Side-chain replacements in a minibinder against a gastropod lipocalin-domain protein

The target was a lipocalin/cytosolic fatty-acid binding domain-containing protein from Gastropoda.

Target sequence: MSNGDQFLGHWKLASSENWDEYMKAAGVGLVTRKVANQLTSYEDWKREGDQWTLHISSTFKSKIVTFKMGEEFDEDTMDGRKVKSLVTLEGDKMVHKQKPTKEGELDSTVTREILDDGRLLVTFVAENKGLTAKRYFTSHKP

Starting binder sequence: DEEEDYAIISKFLGAAKARDSSLFKRYVRENARYLKRRGLLEYLKPIVKFFFENDQEELLKIIDEVEAQ

Predicted starting complex, target first:
């Protein structure tokens, strides 16, 4: 708990809830959504001191996000938004706030937690749209 | 339009799910002009990389050939 070590490691997407609606609200086009839904995704988390690195990848697209807890940073989201991001540890959850830099774009909160069965749950809340999506990842050996 | 784009890409997804590299290749050649005009070639490589094993390299080369035309 507290220091976030439970999130470290390699994770493979197993299932999603309402992900198409979330992507649509983020402005992702029909073809991209349909292709992306057919391809699995991975999250790989590591830390060196107080610097965290998230590698999000699929055969379609990948990116690396590097940050320090509690320090705002610029992020280009996988769905194509340019946001101001802040990641904090809130109890046993990792809370990633993504504040839009363009009016009308998603104001998202992405929360990560480890479920009782060991899966990583990533919950996406589009605060300005009233939308919630969930993505479930299983521990994965590369 | 976007619906036709999806209909075309759906053919490729279907062939890939069936692991039918010959059909996938035929669809690339048959739809080359449309794929280039609509900017849809970018979707094909991720599909090939995810679904195909034995014929992956050949399919990627064919996509590159179409892109270069």
């Amino acid at each position: 708990m507290s220091n976030g070590d439970q999130f470290l490691g390699h994770w493979k997407l197993a299932s999603s809830e309402n992900w198409d609606e979330y992507m649509k609200a983020a402005g992702v086009g029909l073809v991209t959504r349909k292709v992306a839904n057919q391809l699995t995704s991975y999250e790989d988390w590591k830390r060196e001191g107080d610097q965290w690195t998230l590698h999000i990848s699929s055969t379609f697209k990948s990116k690396i996000v590097t940050f320090k807890m509690g320090e705002e940073f610029d992020e280009d989201t996988m769905d194509g938004r340019k946001v101001k991001s802040l990641v904090t540890l809130e109890g046993d959850k990792m809370v990633h706030k993504q504040k839009p830099t363009k009016e009308g774009e998603l104001d998202s909160t992405v929360t990560r937690e480890i479920l009782d069965d060991g899966r990583l749950l990533v919950t996406f809340v589009a605060e300005n749209k009233g939308l919630t999506a969930k993505r479930y990842f299983t521990s994965h050996k590369p | 339009d976007e619906e036709e784009d999806y209909a075309i890409i759906s053919k490729f997804l279907g062939a890939a799910k069936a692991r039918d590299s010959s059909l996938f290749k035929r669809y690339v050649r048959e739809n080359a002009r449309y794929l280039k005009r609509r900017g849809l070639l970018e979707y094909l490589k991720p599909i090939v990389k995810f679904f195909f094993e034995n014929d992956q390299e050949e399919l990627l080369k064919i996509i590159d050939e179409v892109e270069a035309q």

All structures and binding outcomes described here were predicted by a model, and none was measured.

The first step made the replacement F50→Q in helix 3 of the binder. Predicted affinity was much higher. The phenylalanine had rested against L39 and T40 in a target loop. Glutamine kept that packing and added hydrogen bonds to the backbone and side chain of T40, which suggested that an amide satisfied polar groups that a phenyl ring could only cover. This variant became the parent, the design on which further replacements were made and against which they were judged.

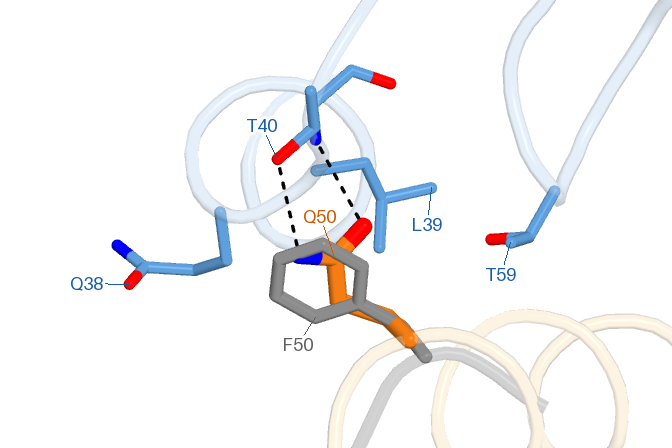
F50→Q beside target Q38, L39, T40 and T59, with the old side chain in gray, the new one in orange and target residues in blue. Each close-up shows one of several predicted models, with close polar atoms joined by dashes; some don't hold up in repeat predictions, and the text doesn't count them.

The next step combined E42→I, P46→D and Q50→Y in helix 3, and the variant underperformed the parent by a wide margin in silico. Binder E42 had only grazed target F60, but P46 had packed against T59 and F60, and Q50 had hydrogen-bonded to T40. The model could not place the variant with confidence. A carboxylate beside the target's aromatic ring and the loss of the glutamine amide were both plausible causes.

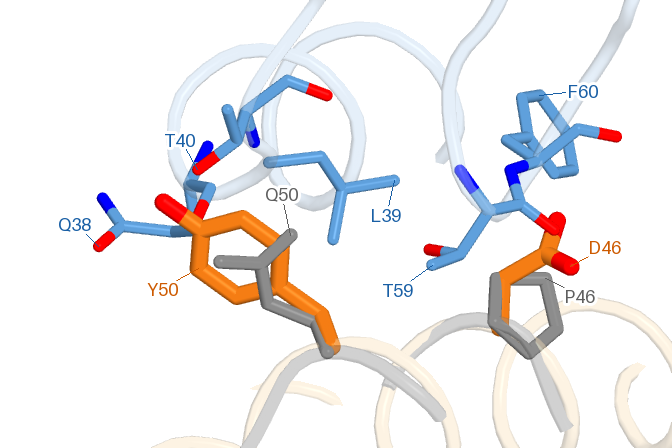
Q50→Y and P46→D, laid onto the parent's pose, with target Q38, L39, T40, T59 and F60.

Y43→I, I47→K and F51→R, also in helix 3, made the design far less likely to bind, by the model. In the parent, Y43 lay against target V31, T32, V35 and F60 and hydrogen-bonded to T32, while I47 met target V35 and F51 met Q38. No reliable complex emerged for the variant. Removing a broad ring and bringing positive charges to a largely nonpolar surface probably disrupted the core of the interface.

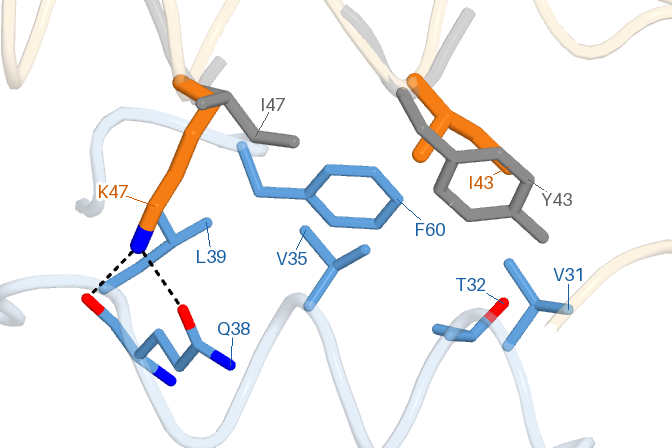
Y43→I and I47→K with target V31, T32, V35, Q38, L39 and F60.

In the binder's helix 4, I62→M left predicted affinity about the same. Neither isoleucine nor methionine made lasting contact with the target, so this exchange of hydrophobic side chains had little apparent bearing on the interface. The parent was kept.

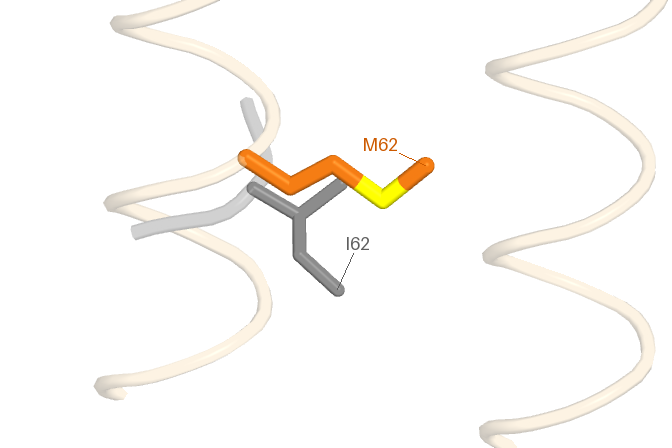
I62→M, with no target residue near enough to be drawn.

Helix 1 then received I9→E, L13→H and K17→I together. The result was greatly inferior by the score. Binder I9 had covered target V31, L13 had leaned on K34 and Q38, and K17 had hydrogen-bonded to Q38. The variant's position on the target was too uncertain for new contacts to be read. The replacements put polar groups where the parent used hydrocarbon and removed a hydrogen-bond donor, a pattern that likely mismatched the target helix.

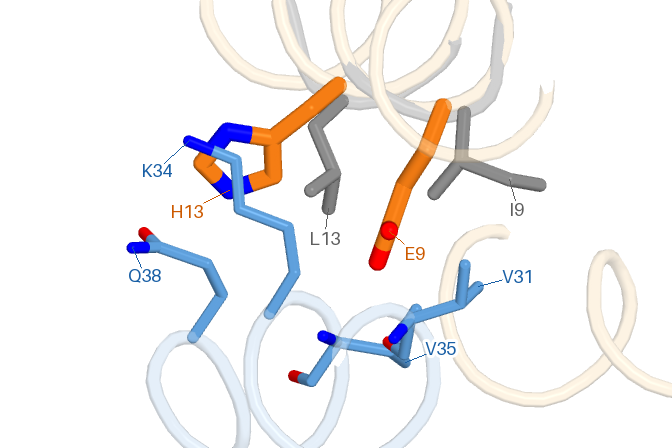
I9→E and L13→H, superimposed on the parent's pose, with target V31, K34, V35 and Q38.

With S10→D in helix 1, the design performed on a par with the parent in silico. Serine had barely reached target K34, whereas aspartate packed against it and formed a salt bridge, and binder K17 gained packing on target Q38. An exposed ion pair often does little more than repay the cost of displacing water, which may explain why the added contacts brought no advantage. Serine was retained.

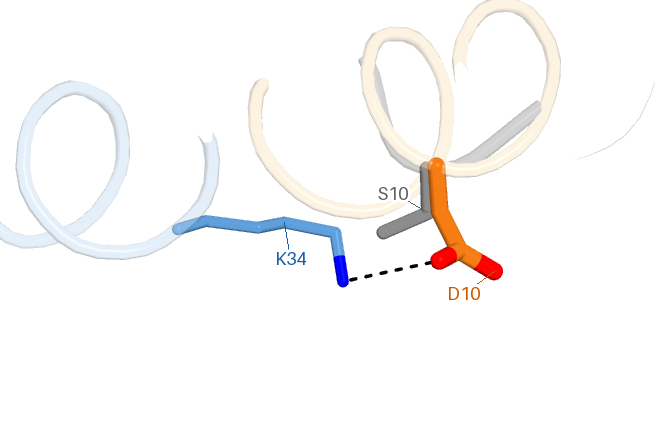
S10→D beside target K34.

The replacement F51→V in helix 3 lowered predicted affinity. The ring had packed against target Q38, and the shorter valine found no steady partner. Binder K17 also lost its hydrogen bond to Q38, although Q50 gained one to that residue's backbone. A large side chain at position 51 seemed to support the contacts around the Q38 side chain.

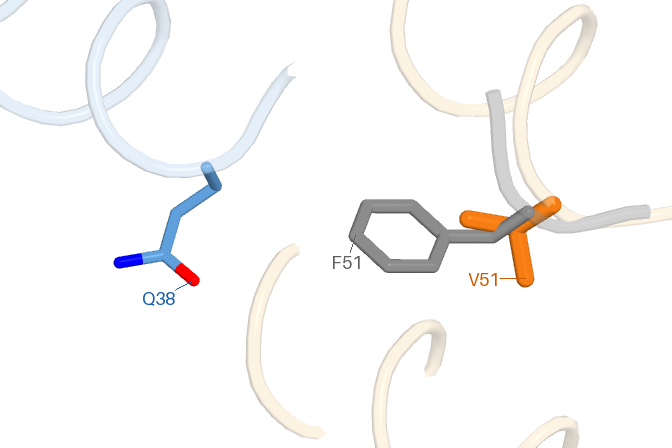
F51→V beside target Q38.

The following step joined Y6→I and L13→V in helix 1 with F51→N in helix 3. By the model, this variant was much less likely to bind. Binder I6 kept the tyrosine's contacts with target L30 and K34 and added V31, while V13 touched Q38 and L39 instead of K34 and Q38. N51 lost the ring's contact with target Q38. That loss echoed the previous step, but its share could not be separated from the altered packing of helix 1.

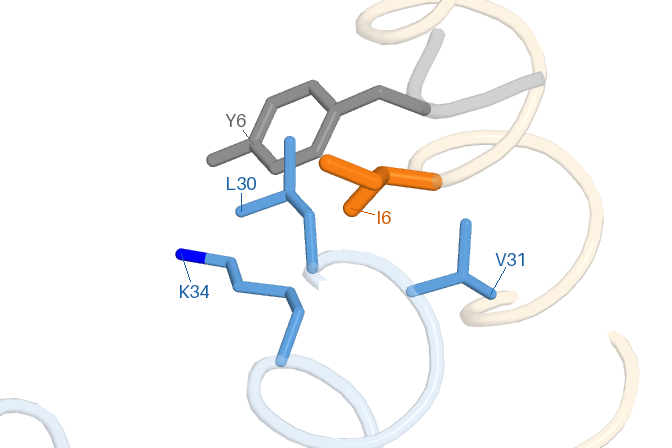
Y6→I with target L30, V31 and K34.

Tried alone, F51→L was inferior to the parent by the score. Leucine only brushed target Q38, where phenylalanine had packed against it. Since both valine and leucine fell short, hydrophobicity alone appeared insufficient here. The reach and flat face of a ring probably suited the glutamine side chain better.

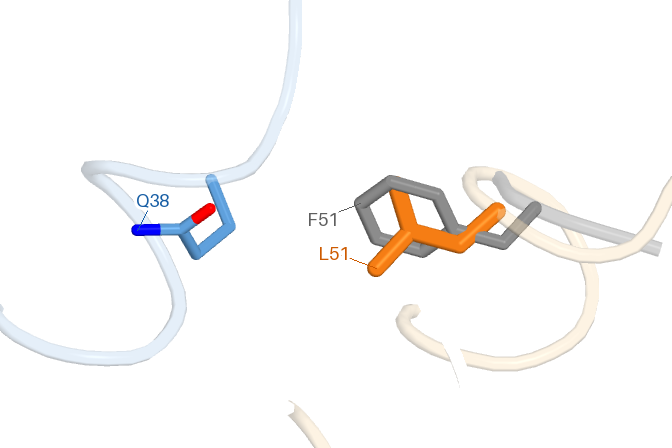
F51→L beside target Q38.

Near the start of helix 1, D5→V gave a far lower predicted affinity. Aspartate and valine alike made only marginal contact with target V31. Elsewhere, binder I9 lost its packing on V31, and K17 gained packing on target Q38. A shift in how helix 1 sat may have contributed, but the contacts at position 5 did not explain so large a drop.

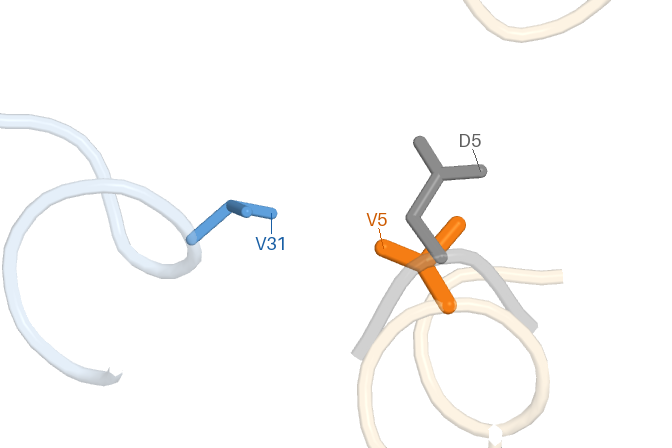
D5→V beside target V31.

S10→Y in helix 1 came next, along with Y43→F and Q50→H in helix 3, and the combination underperformed in silico. Binder Y10 made no stable contact, and L13 lost touch with target K34. F43 preserved the tyrosine's packing but, lacking the hydroxyl, gave up the hydrogen bond to target T32. H50 still lay against target L39 and T40, but bonded to the backbone of Q38 instead of to T40. The lost bonds to the threonines were a likely cost, though no replacement was isolated.

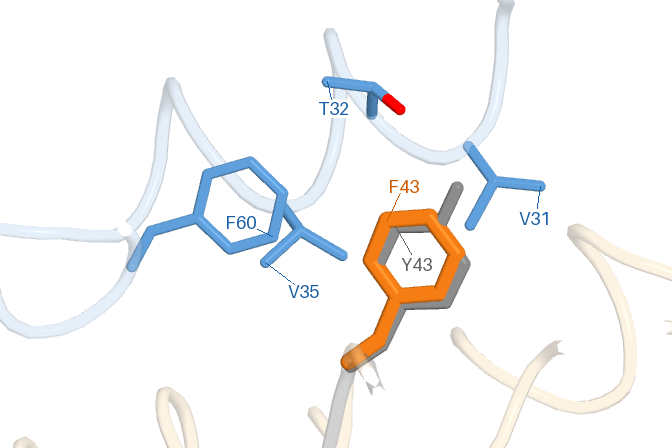
Y43→F with target V31, T32, V35 and F60.

A step carrying L13→A, Q50→F and F51→I proved far inferior by the score. In the parent, these positions on helices 1 and 3 covered target K34, Q38, L39 and T40, and for the variant the model settled on no trustworthy arrangement. Restoring F50 undid the earlier gain and I51 removed a ring that had mattered, so both were reasonable suspects. The effect of shortening L13 remained unknown.

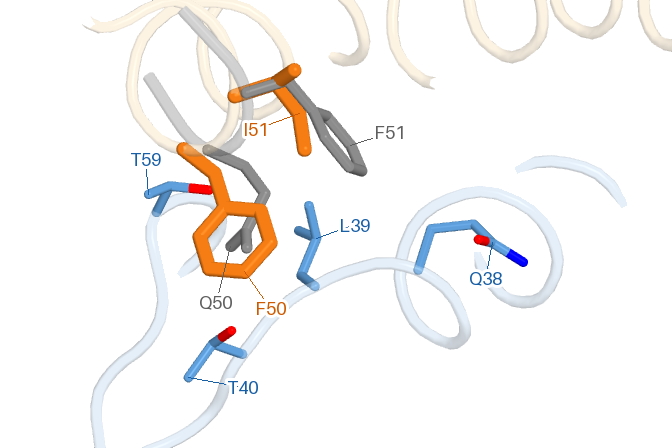
Q50→F and F51→I, laid onto the parent's pose, with target Q38, L39, T40 and T59.

After K17→Q in helix 1, the design was about as likely to bind as the parent, by the model. Glutamine hydrogen-bonded to target Q38 just as lysine had. The position therefore seemed to need no positive charge, with a long neutral polar side chain serving equally well. The parent kept its lysine.

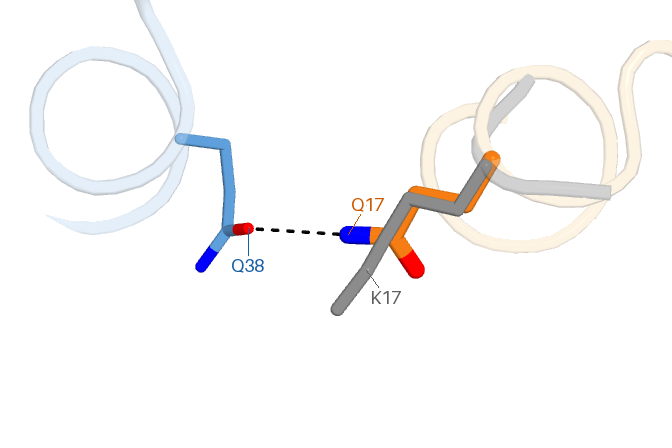
K17→Q beside target Q38.

K17→Q was then combined with E2→N in helix 1 and Q50→G in helix 3. Predicted affinity was lower. Binder N2 lost the glutamate's contact with target L30, although neighboring D1 took up packing and a backbone hydrogen bond there. Q17 still bonded to target Q38. Glycine, having no side chain, forfeited the bonds to target T40 and merely skimmed L39 and T59. As K17→Q alone had been neutral, suspicion fell on the other replacements, especially Q50→G.

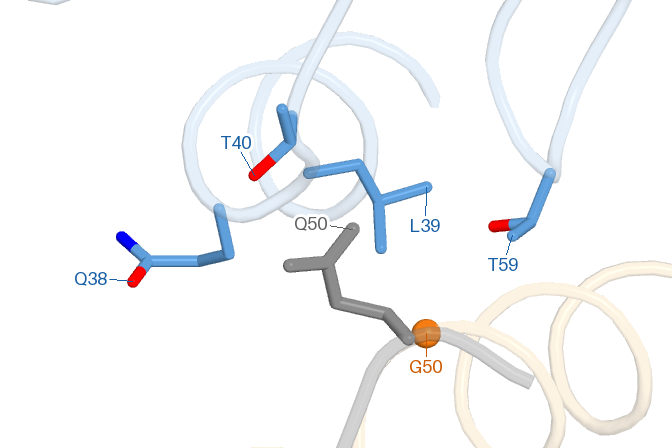
Q50→G with target Q38, L39, T40 and T59.

The helix 3 replacements E42→D, I47→M and F51→V underperformed heavily in silico. Binder D42 remained at the fringe of target F60, and M47 still packed against V35, but V51 again lost Q38. Also gone were the contact of binder L13 with target K34, the K17 hydrogen bond to Q38 and the P46 backbone bond to T59. The drop exceeded that of F51→V alone, suggesting that one or both of the other replacements disturbed the fit further.

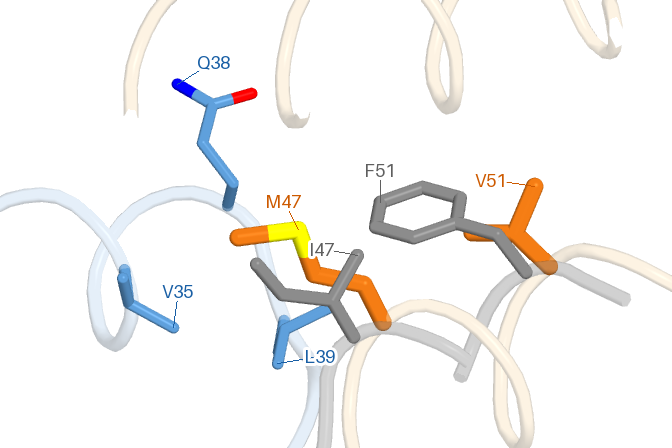
I47→M and F51→V with target V35, Q38 and L39.

Another step brought together Y6→A in helix 1 with E42→K and P46→A in helix 3. This variant outperformed the parent in silico. Despite its small size, binder A6 still touched target L30 and K34. K42 packed against target F60, which glutamate had hardly reached, and A46 kept proline's packing on T59 and F60 and its backbone hydrogen bond to T59. Binder E2 also regained a bond to the backbone of target L30, lost in the first step. Lysine's long hydrocarbon stem may have suited the ring, and alanine may have favored the helices, but the credit belonged to the set. All three replacements were carried forward in the new parent.

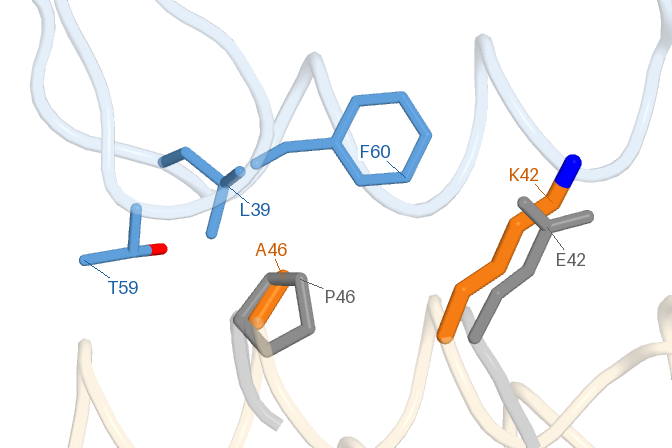
P46→A and E42→K with target L39, T59 and F60.

On this parent, S10→N in helix 1 was roughly equivalent by the score. Serine now hydrogen-bonded to target K34, whereas asparagine packed against it, and binder L13 lost its own contact with that lysine. As with aspartate earlier, the way position 10 met K34 appeared to matter little, and serine stayed.

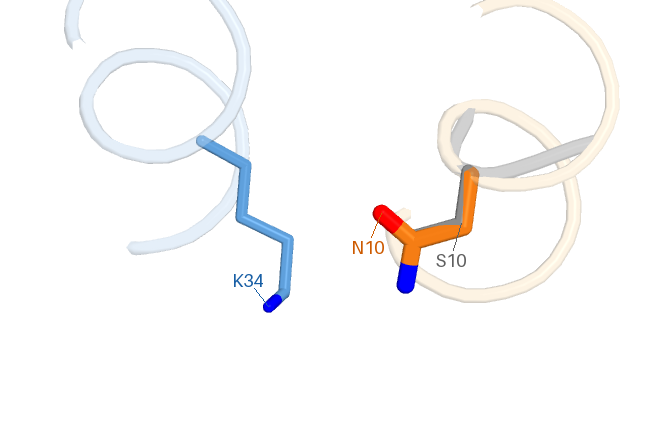
S10→N beside target K34.

Predicted affinity hardly moved with L13→I in helix 1. Isoleucine lay against target K34 and Q38 as leucine had, suggesting that the site accepted either branching pattern in a hydrophobic side chain of this size. The replacement was not adopted.

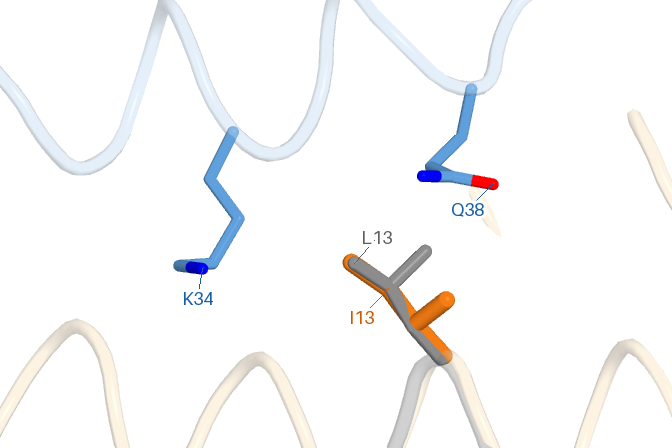
L13→I with target K34 and Q38.

The replacement I47→V in helix 3 performed about as well as the parent in silico. Shorter by a carbon, valine made only glancing contact with target V35, where isoleucine had packed. Close packing there was apparently not essential, and the parent remained unchanged.

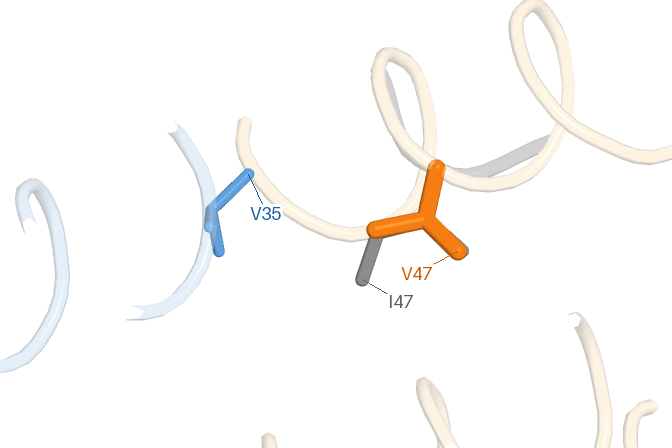
I47→V beside target V35.

The best design overall carried Y6→A, E42→K, P46→A and F50→Q. Its predicted affinity was far higher than that of the starting binder, and its interface was modelled with confidence.

Final binder sequence: DEEEDAAIISKFLGAAKARDSSLFKRYVRENARYLKRRGLLKYLKAIVKQFFENDQEELLKIIDEVEAQ

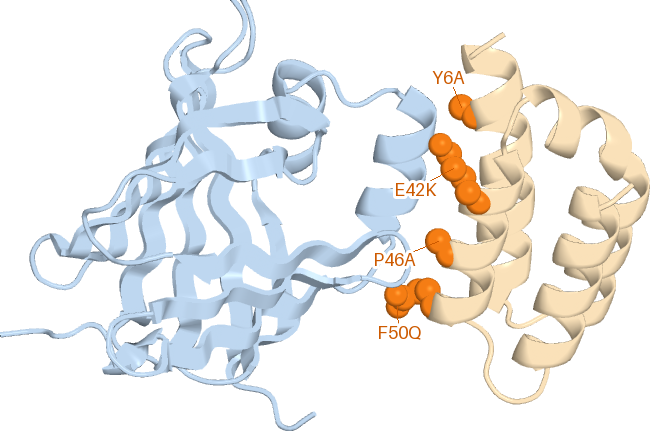
The whole final complex, with the target in pale blue, the binder in pale orange and the side chains that differ from the start as orange spheres.

The predictions favored a binder that covered the target helix from L30 to Q38 and reached the loops at L39–T40 and T59–F60. The clearest preferences were glutamine at binder position 50, hydrogen-bonding to target T40, and phenylalanine at 51, lying against Q38. Binder Y43 spanned target V31, V35 and F60 while bonding to T32, although it was changed only alongside other positions. Lysine at 42 and alanine at 6 and 46 were favored as a group.

Around that core, the predictions supported aliphatic side chains at binder positions 9, 13 and 47, with isoleucine tolerated at 13 and valine at 47, and a hydrogen-bonding lysine or glutamine at 17. Position 10 accepted serine, aspartate or asparagine, and even a salt bridge there added no evident benefit. The model disfavored smaller aliphatic residues at 51, valine at 5, and every tested combination that removed Q50 or put charges at the nonpolar contact positions 9, 46 or 47.